# Substitutions in a minibinder against a carrier domain-containing protein

The target was a carrier domain-containing protein from an Actinomycetota bacterium, or possibly one domain of it.

Target sequence: MSVDVNAILELMVAELDLDEGEIEPTSTMDEVENWDSLGHLRVCMALEAAHGVKIPMEKVPELVSVPAIVAFLENT

Starting binder sequence: MPLSAAENFEEFERLLREGEDVEEALEYLREFAKQMGLEPFFREFEKLSKTQLKKNADEIIEIAKYFFGLQ

A model of the two together, with the target as the first chain:
């Protein structure tokens, strides 16, 4: 599907309770303090709801960067 | 006698909401996931810290229900 990177960032700001600038199109999970294990599950649920997709269980631990999330959605 | 999948999930919920034996609660969730053929997904829950488990029981239960296909 066509992916709007800014929409992904806005979703993550809301789900992870981030300040502006805490996440960028190149950010990884280990660089973003509030992107912890519970936050990650919350983001995955929100991504499924917002995009009408199912994330395979094996992919959940792999979607640990904004580029990885964008790539997954583009290939869905 | 081994618990059923439903009984294991109920024990997970009970112990997690009580907030005292959260590591034991995860062992019930592990056994539930094994019985459902979804043990690889349990590994995401295993990453949760003891503090997160104690502070966020209701949210974690709802997330588990969502990903394991329970209501």
């Amino acid at each position: 599907m066509s992916v709007d990177v800014n929409a992904i960032l806005e979703l993550m700001v809301a789900e992870l309770d981030l300040d502006e600038g805490e996440i960028e199109p190149t950010s990884t999970m280990d660089e973003v303090e509030n992107w912890d294990s519970l936050g990650h599950l919350r983001v995955c649920m929100a991504l499924e709801a917002a995009h009408g997709v199912k994330i395979p269980m094996e992919k959940v631990p792999e979607l640990v960067s904004v580029p990885a999330i964008v790539a997954f959605l583009e290939n869905t | 006698m081994p618990l059923s999948a439903a009984e294991n999930f109920e024990e997970f919920e009970r112990l997690l909401r009580e907030g005292e034996d959260v590591e034991e609660a995860l062992e019930y969730l592990r056994e539930f996931a094994k019985q459902m053929g979804l043990e690889p997904f349990f590994r995401e829950f295993e990453k949760l810290s003891k503090t997160q488990l104690k502070k966020n029981a209701d949210e974690i239960i709802e997330i588990a229900k969502y990903f394991f296909g329970l209501q």

Every structure and outcome here reflects how a prediction model saw the interface, and none was measured in a laboratory.

## Round 1: E59G

E59G, in the binder's fourth helix, lowered predicted affinity. The glutamate had rested against target L38 and formed a salt bridge with target R42, whereas glycine only grazed R42. Losing a polar partner for the arginine probably mattered, and glycine may also have weakened the helix. The starting design remained the running best.

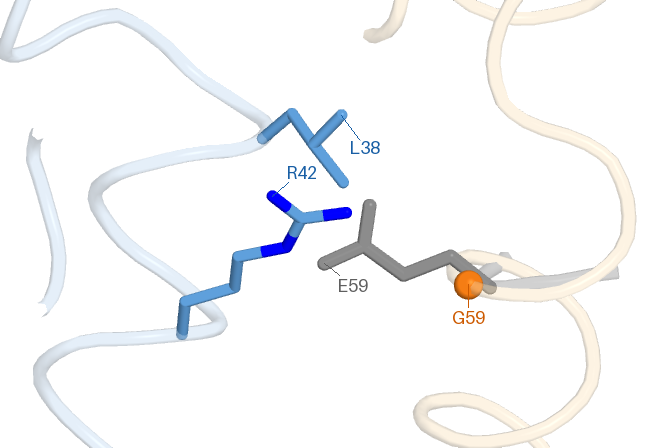
E59G beside target L38 and R42, with the old side chain in gray, the new residue in orange and target residues in blue. Dashes in these pictures mark polar contacts in a single prediction; only those that persist from model to model count as bonds in the text.

## Round 2: L48R

L48R, in the loop between binder helices 3 and 4, was predicted to destabilize the complex severely. Leucine had lain against target S37 and L38; with arginine, the model could not place the binder reliably. A long, charged side chain was probably a poor cover for the target's leucine.

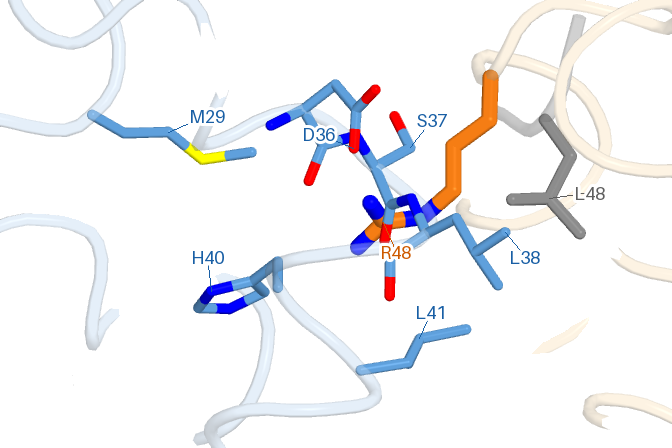
L48R overlaid on the earlier design's pose, near target D36, S37, L38 and L41.

## Round 3: N56M

With N56M in binder helix 4, predicted binding was essentially unchanged. Methionine touched target L38 as asparagine had, and binder Q52 gained a contact with the same leucine. Extra nonpolar surface here brought no evident benefit, and the substitution was not kept.

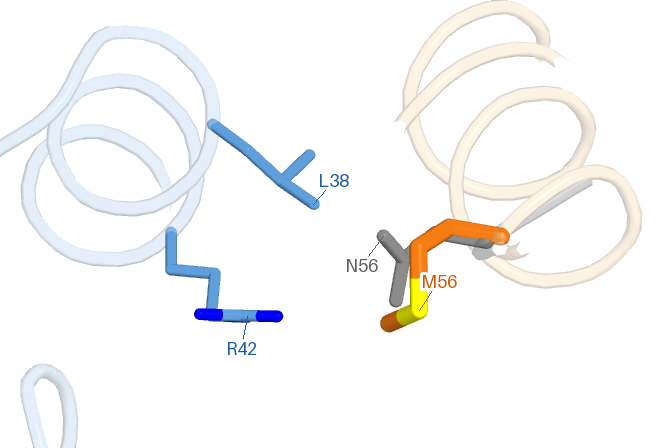
N56M with target L38 and R42.

## Round 4: Y66H

The modelled interface deteriorated with Y66H, farther along binder helix 4. Histidine kept the contact with target M45 and the hydrogen bond to target E48, but lost tyrosine's packing against E48. The smaller ring may have covered this patch less well in this background, although binder E59 gained packing against target R42.

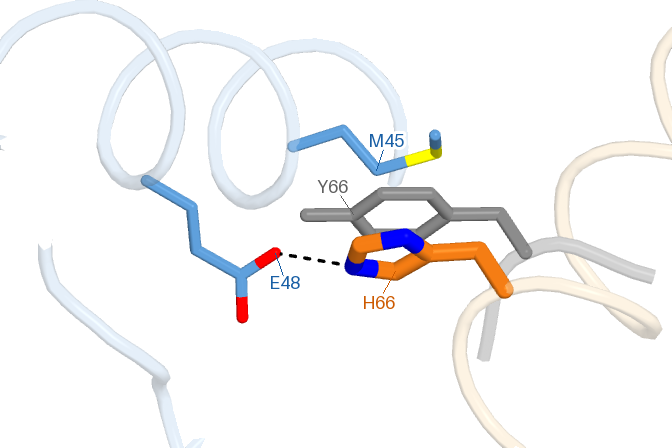
Y66H next to target M45 and E48.

## Round 5: L38Y/F41L/F67D

L38Y/F41L/F67D made the design less likely to bind, by the model. In binder helix 3, the new Y38 and L41 both still reached target M57. In helix 4, F67 had lain against target L41 and M45, while aspartate gave up those contacts and put a negative charge near target E48. Binder Y66 also lost its hydrogen bond to E48, though binder L48 gained contact with target L41. Repulsion and lost hydrophobic packing were plausible causes, but F67D was not tested alone.

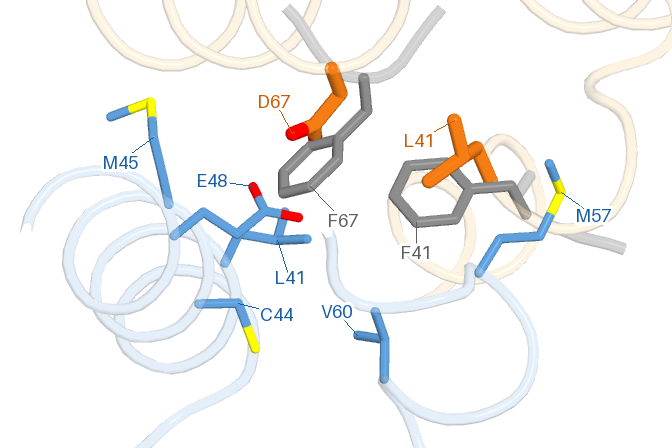
F67D and F41L among target L41, M45, E48 and M57.

## Round 6: P40L/Y66H

Predicted binding was reduced by P40L/Y66H. Binder P40, in helix 3, had made no consistent contact, and leucine there reached target M57. Binder H66 behaved as in round 4, keeping its hydrogen bond to target E48 but not the packing. The added leucine contact apparently did not make up for that change.

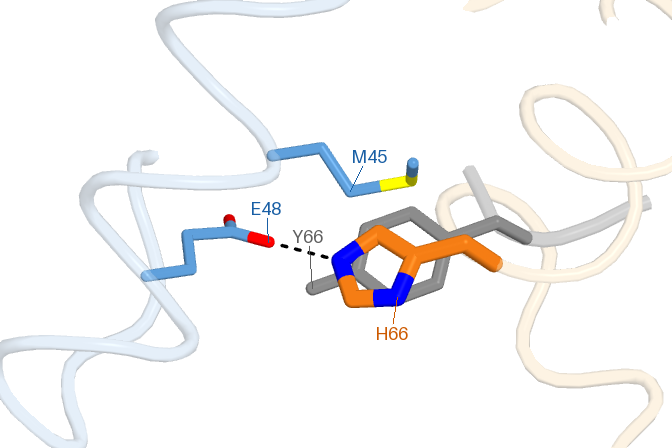
Y66H, from P40L/Y66H, with target M45 and E48.

## Round 7: R43E/E44L

R43E/E44L, in binder helix 3, was predicted to stabilize the complex. Position 43 had no lasting contact before or after. Binder E44 had sat against target L41, V60 and P61, a nonpolar setting in which a carboxylate is costly to strip of water. Leucine nestled against target H40, L41 and P61, and a backbone hydrogen bond linked it to target S37. Binder F41 also gained contact with target L41, and binder F68 with target M57.

The contacts suggested E44L as the more important substitution, though the two were never separated. Both entered the running best.

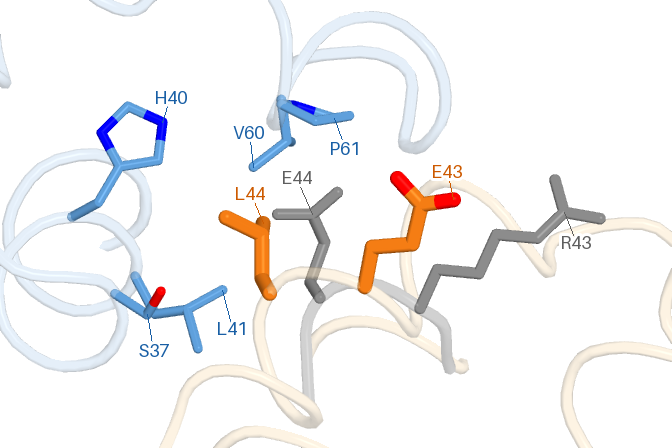
E44L and R43E with target S37, H40, L41, V60 and P61.

## Round 8: E27R/K47R/F67W

Predicted affinity was lower for E27R/K47R/F67W than for the new running best. Binder position 27, in helix 2, stayed out of the interface, and position 47, in helix 3, only skimmed target S37 with either residue. At binder position 67, tryptophan kept target M45 and V60, added C44, E48, I55 and M57, and lost target L41. Wider contact thus did not ensure a better prediction. The indole may have been too bulky, but the arginines could also have contributed.

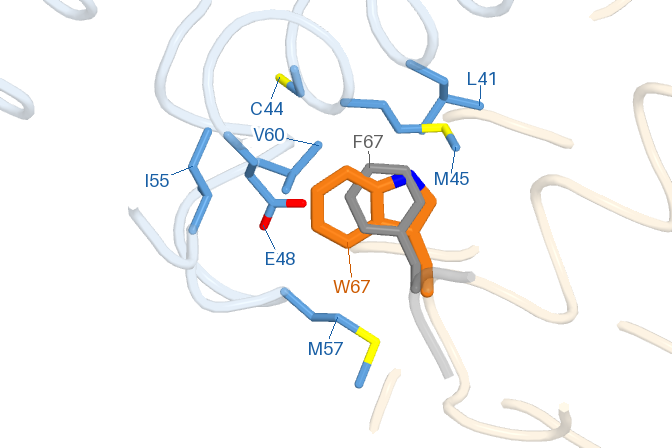
F67W amid target L41, C44, M45, E48, I55, M57 and V60.

## Round 9: L48M

The modelled interface improved with L48M, which joined the running best. From the binder's loop, methionine met target S37 and L38 just as leucine had, so the contacts did not explain the gain. Its unbranched, flexible chain may have fitted more comfortably while staying nonpolar, unlike the arginine of round 2.

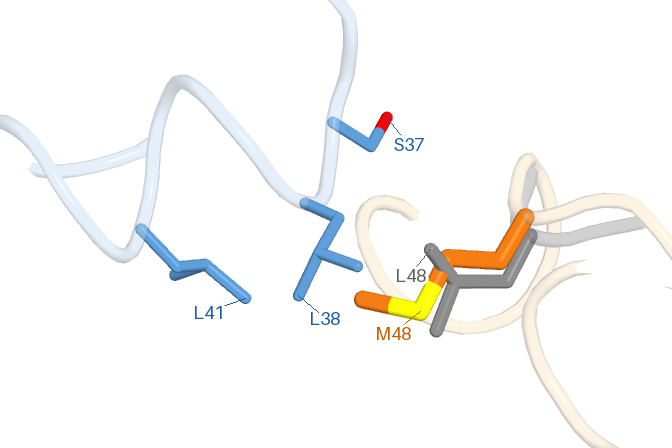
L48M near target S37, L38 and L41.

## Round 10: F41L

On its own, F41L in binder helix 3 reduced predicted binding. Phenylalanine had spanned target L41, M57 and V60, but leucine reached only V60, and binder F68 lost its contact with target M57. In this background, the smaller side chain seemed to leave the hydrophobic patch less well covered.

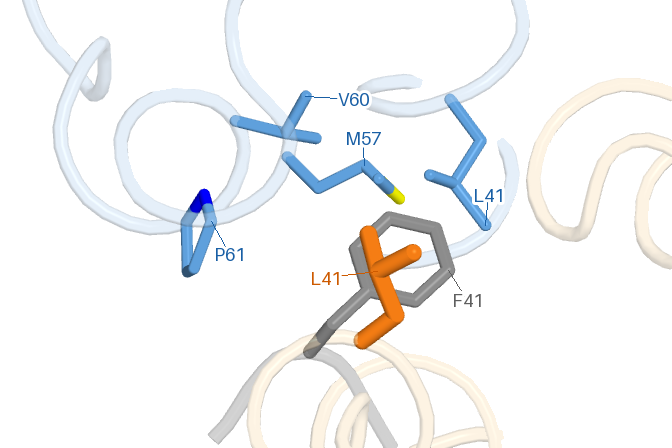
F41L with target L41, M57, V60 and P61.

## Round 11: E59T/F68Q

E59T/F68Q left the design far less likely to bind, by the model. In binder helix 4, E59 had formed the salt bridge to target R42, and F68 had touched target M57. No dependable binding arrangement emerged for the variant. Removing the charge, replacing the aromatic ring with an amide, or introducing threonine's low helix propensity could each have played a part.

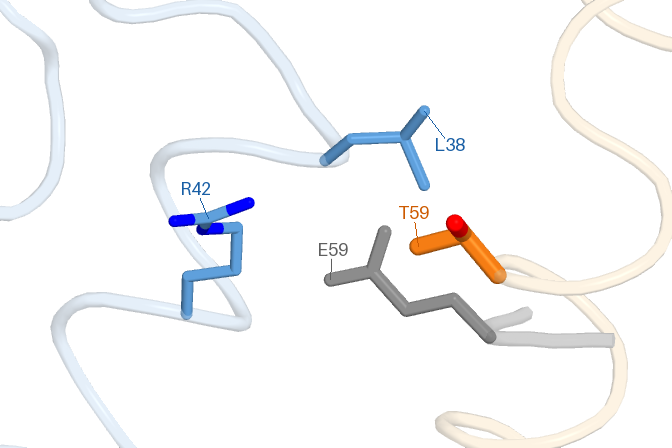
E59T beside target L38 and R42.

## Round 12: I63D

Predicted affinity fell sharply with I63D. This isoleucine in binder helix 4 had leaned on target L41 and M45, and with aspartate the binder's placement became uncertain. The likely reason was the cost of burying a charge against two nonpolar side chains at the heart of the site.

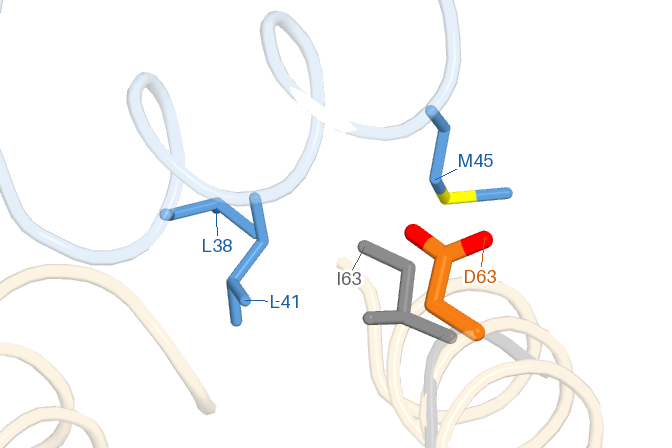
I63D superimposed on the earlier design's pose, with target L38, L41 and M45.

## Round 13: F41L/Y66H

Together, F41L/Y66H left predicted binding about the same, and the running best stood. Binder L41 again reached only target V60, but H66 now kept all of tyrosine's contacts with target M45 and E48. Binder P40, Q52 and F67 gained contacts with target P61, L38 and V60, respectively, while binder I63 lost target M45 and binder F68 lost target M57.

Each substitution had been unfavorable alone, although Y66H was tested on the starting design. Their penalties did not add up, perhaps because the binder settled slightly differently.

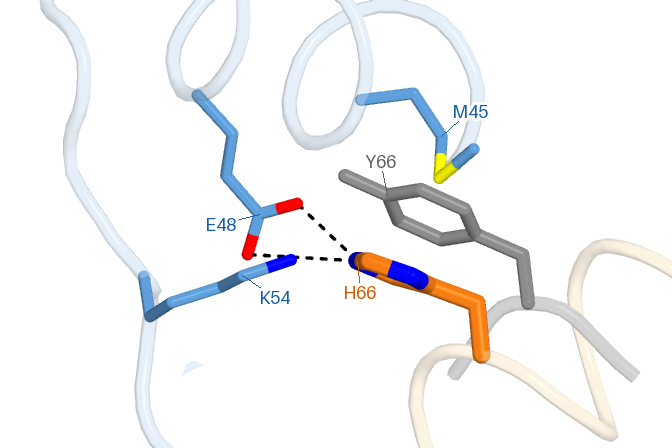
Y66H, from F41L/Y66H, with target M45, E48 and K54.

## Round 14: K34E/P40L/F41L

K34E/P40L/F41L was predicted to destabilize the complex. Binder position 34, in helix 2, made no regular contact, and position 40 only brushed target P61 before and after. Leucine at binder position 41 held target M57 and V60 but lost target L41, and binder F68 again parted from M57. The result resembled F41L alone, with no sign of rescue by the other substitutions.

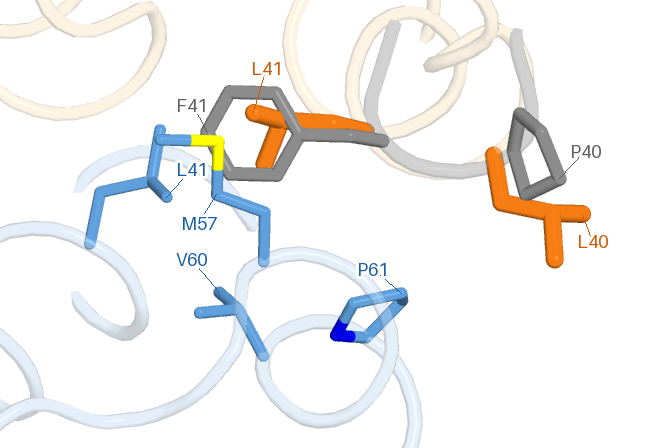
F41L and P40L near target L41, M57, V60 and P61.

## Round 15: P40V/L44R/F45L

The modelled interface deteriorated greatly with P40V/L44R/F45L, all in binder helix 3. Valine made contact with target P61. Arginine at position 44 lay against target M29 and S37, giving up target H40, L41 and P61 and the backbone hydrogen bond. Leucine at position 45 lost phenylalanine's contact with target L41.

Elsewhere, binder F41 lost target M57, binder M48 lost target L38, and binder Q52 lost its hydrogen bond to target D36, although binder E59 gained target L38. A charge at position 44 being unfavorable would fit round 7, but no single substitution could be blamed.

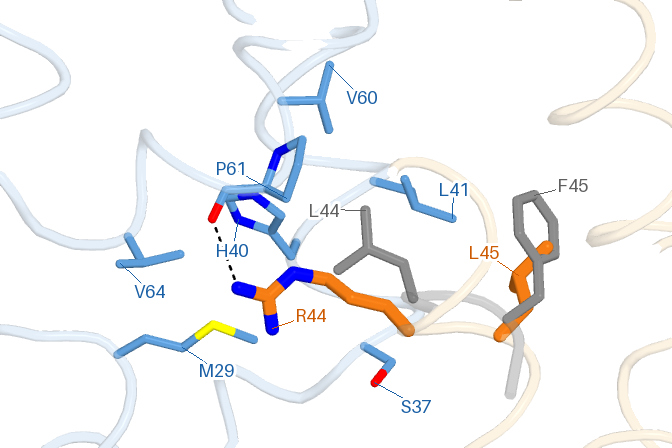
L44R and F45L with target M29, S37, H40, L41 and P61.

## Round 16: L44S/E59G

Predicted binding was greatly reduced by L44S/E59G, and the model found no convincing way to dock the variant. Serine was probably too small and polar to replace binder L44 against target H40, L41 and P61. Glycine removed the partner of target R42, a substitution already unfavorable in round 1. Two separate anchors had likely been weakened at once.

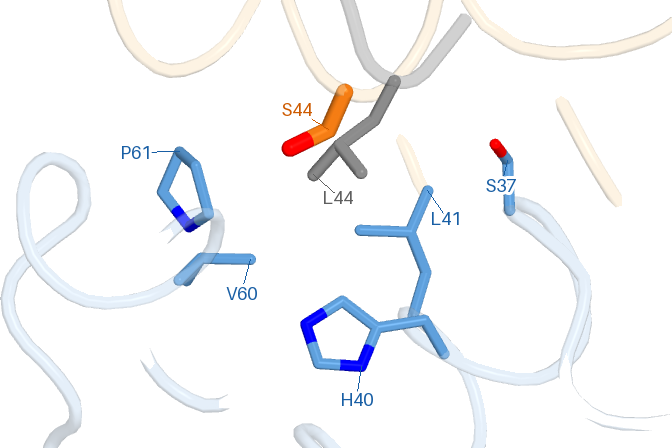
L44S beside target S37, H40, L41, V60 and P61.

## Round 17: L38G/F41L/Y66H

Predicted affinity was higher with L38G/F41L/Y66H, and all three were carried into the running best. Binder L38 had rested on target M57, which glycine scarcely reached. Binder L41 covered target M57 and V60, though not target L41, and H66 preserved the contacts with target M45 and E48. Binder N56 gained a hydrogen bond to target R42, and binder P40 and Q52 gained target P61 and L38, respectively. Binder I63 lost target M45.

This variant differed from that of round 13 only by L38G, so glycine made the difference in this background. Removing the side chain may have let binder L41 and F68 both lie against target M57.

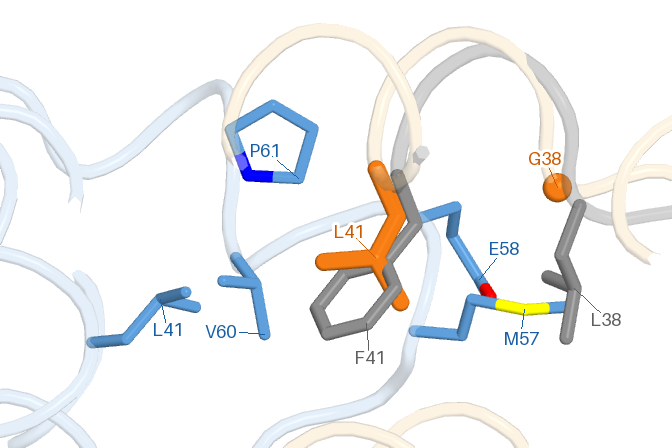
F41L and L38G with target L41, M57, E58, V60 and P61.

## Round 18: E59Q

E59Q left predicted affinity about level and was not adopted. The binder's salt bridge to target R42 became a hydrogen bond. Alongside the glycine result in round 1, this suggested that reaching the arginine with a polar group mattered more than carrying a charge.

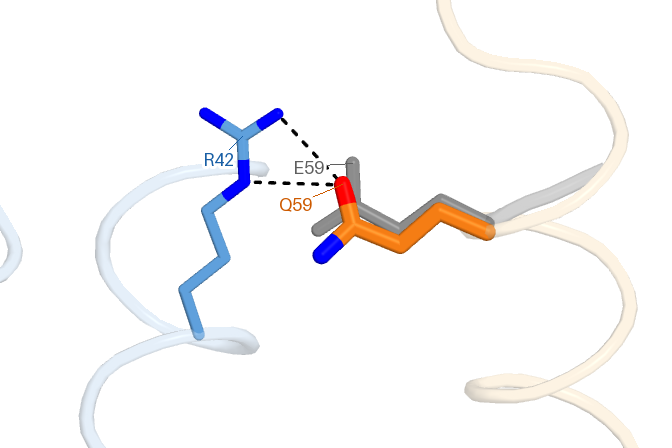
E59Q next to target R42.

## The final design

The best design overall came from round 17 and carried L38G/F41L/R43E/E44L/L48M/Y66H. By the model, it was far more likely to bind than the starting design, and its interface was predicted with confidence.

Final binder sequence: MPLSAAENFEEFERLLREGEDVEEALEYLREFAKQMGGEPLFELFEKMSKTQLKKNADEIIEIAKHFFGLQ

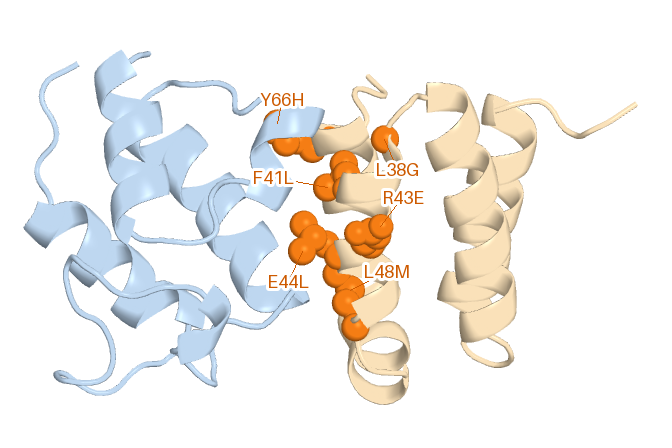
The whole final complex, with the target in pale blue, the binder in pale orange and side chains that differ from the start as orange spheres.

## What this target wants from a binder

The predictions favored a hydrophobic face, built from binder helices 3 and 4 and their connecting loop, over target L38, L41, M45, M57, V60 and P61. Binder L44, F45, I63 and F67 surrounded target L41, and binder F68 touched target M57. At binder position 48, beside target L38, methionine was preferred to leucine.

Around that core, the model favored polar partners: glutamate or glutamine at binder position 59 for target R42, and a hydrogen-bonding ring at position 66 for target M45 and E48. Binder Q52 bonded to target D36 and binder N56 to target R42, although position 56 had earlier tolerated methionine. Some preferences were coupled. Binder F41 and Y66 each fared better than a lone replacement, yet leucine and histidine there, joined by G38, gave the best prediction.

The predictions argued against charges at binder positions 48 and 63 and against glycine at 59. Less directly, since the evidence came from combined substitutions, they also disfavored charged or small polar residues at 44, aspartate or tryptophan at 67, and loss of the aromatic rings at 45 and 68.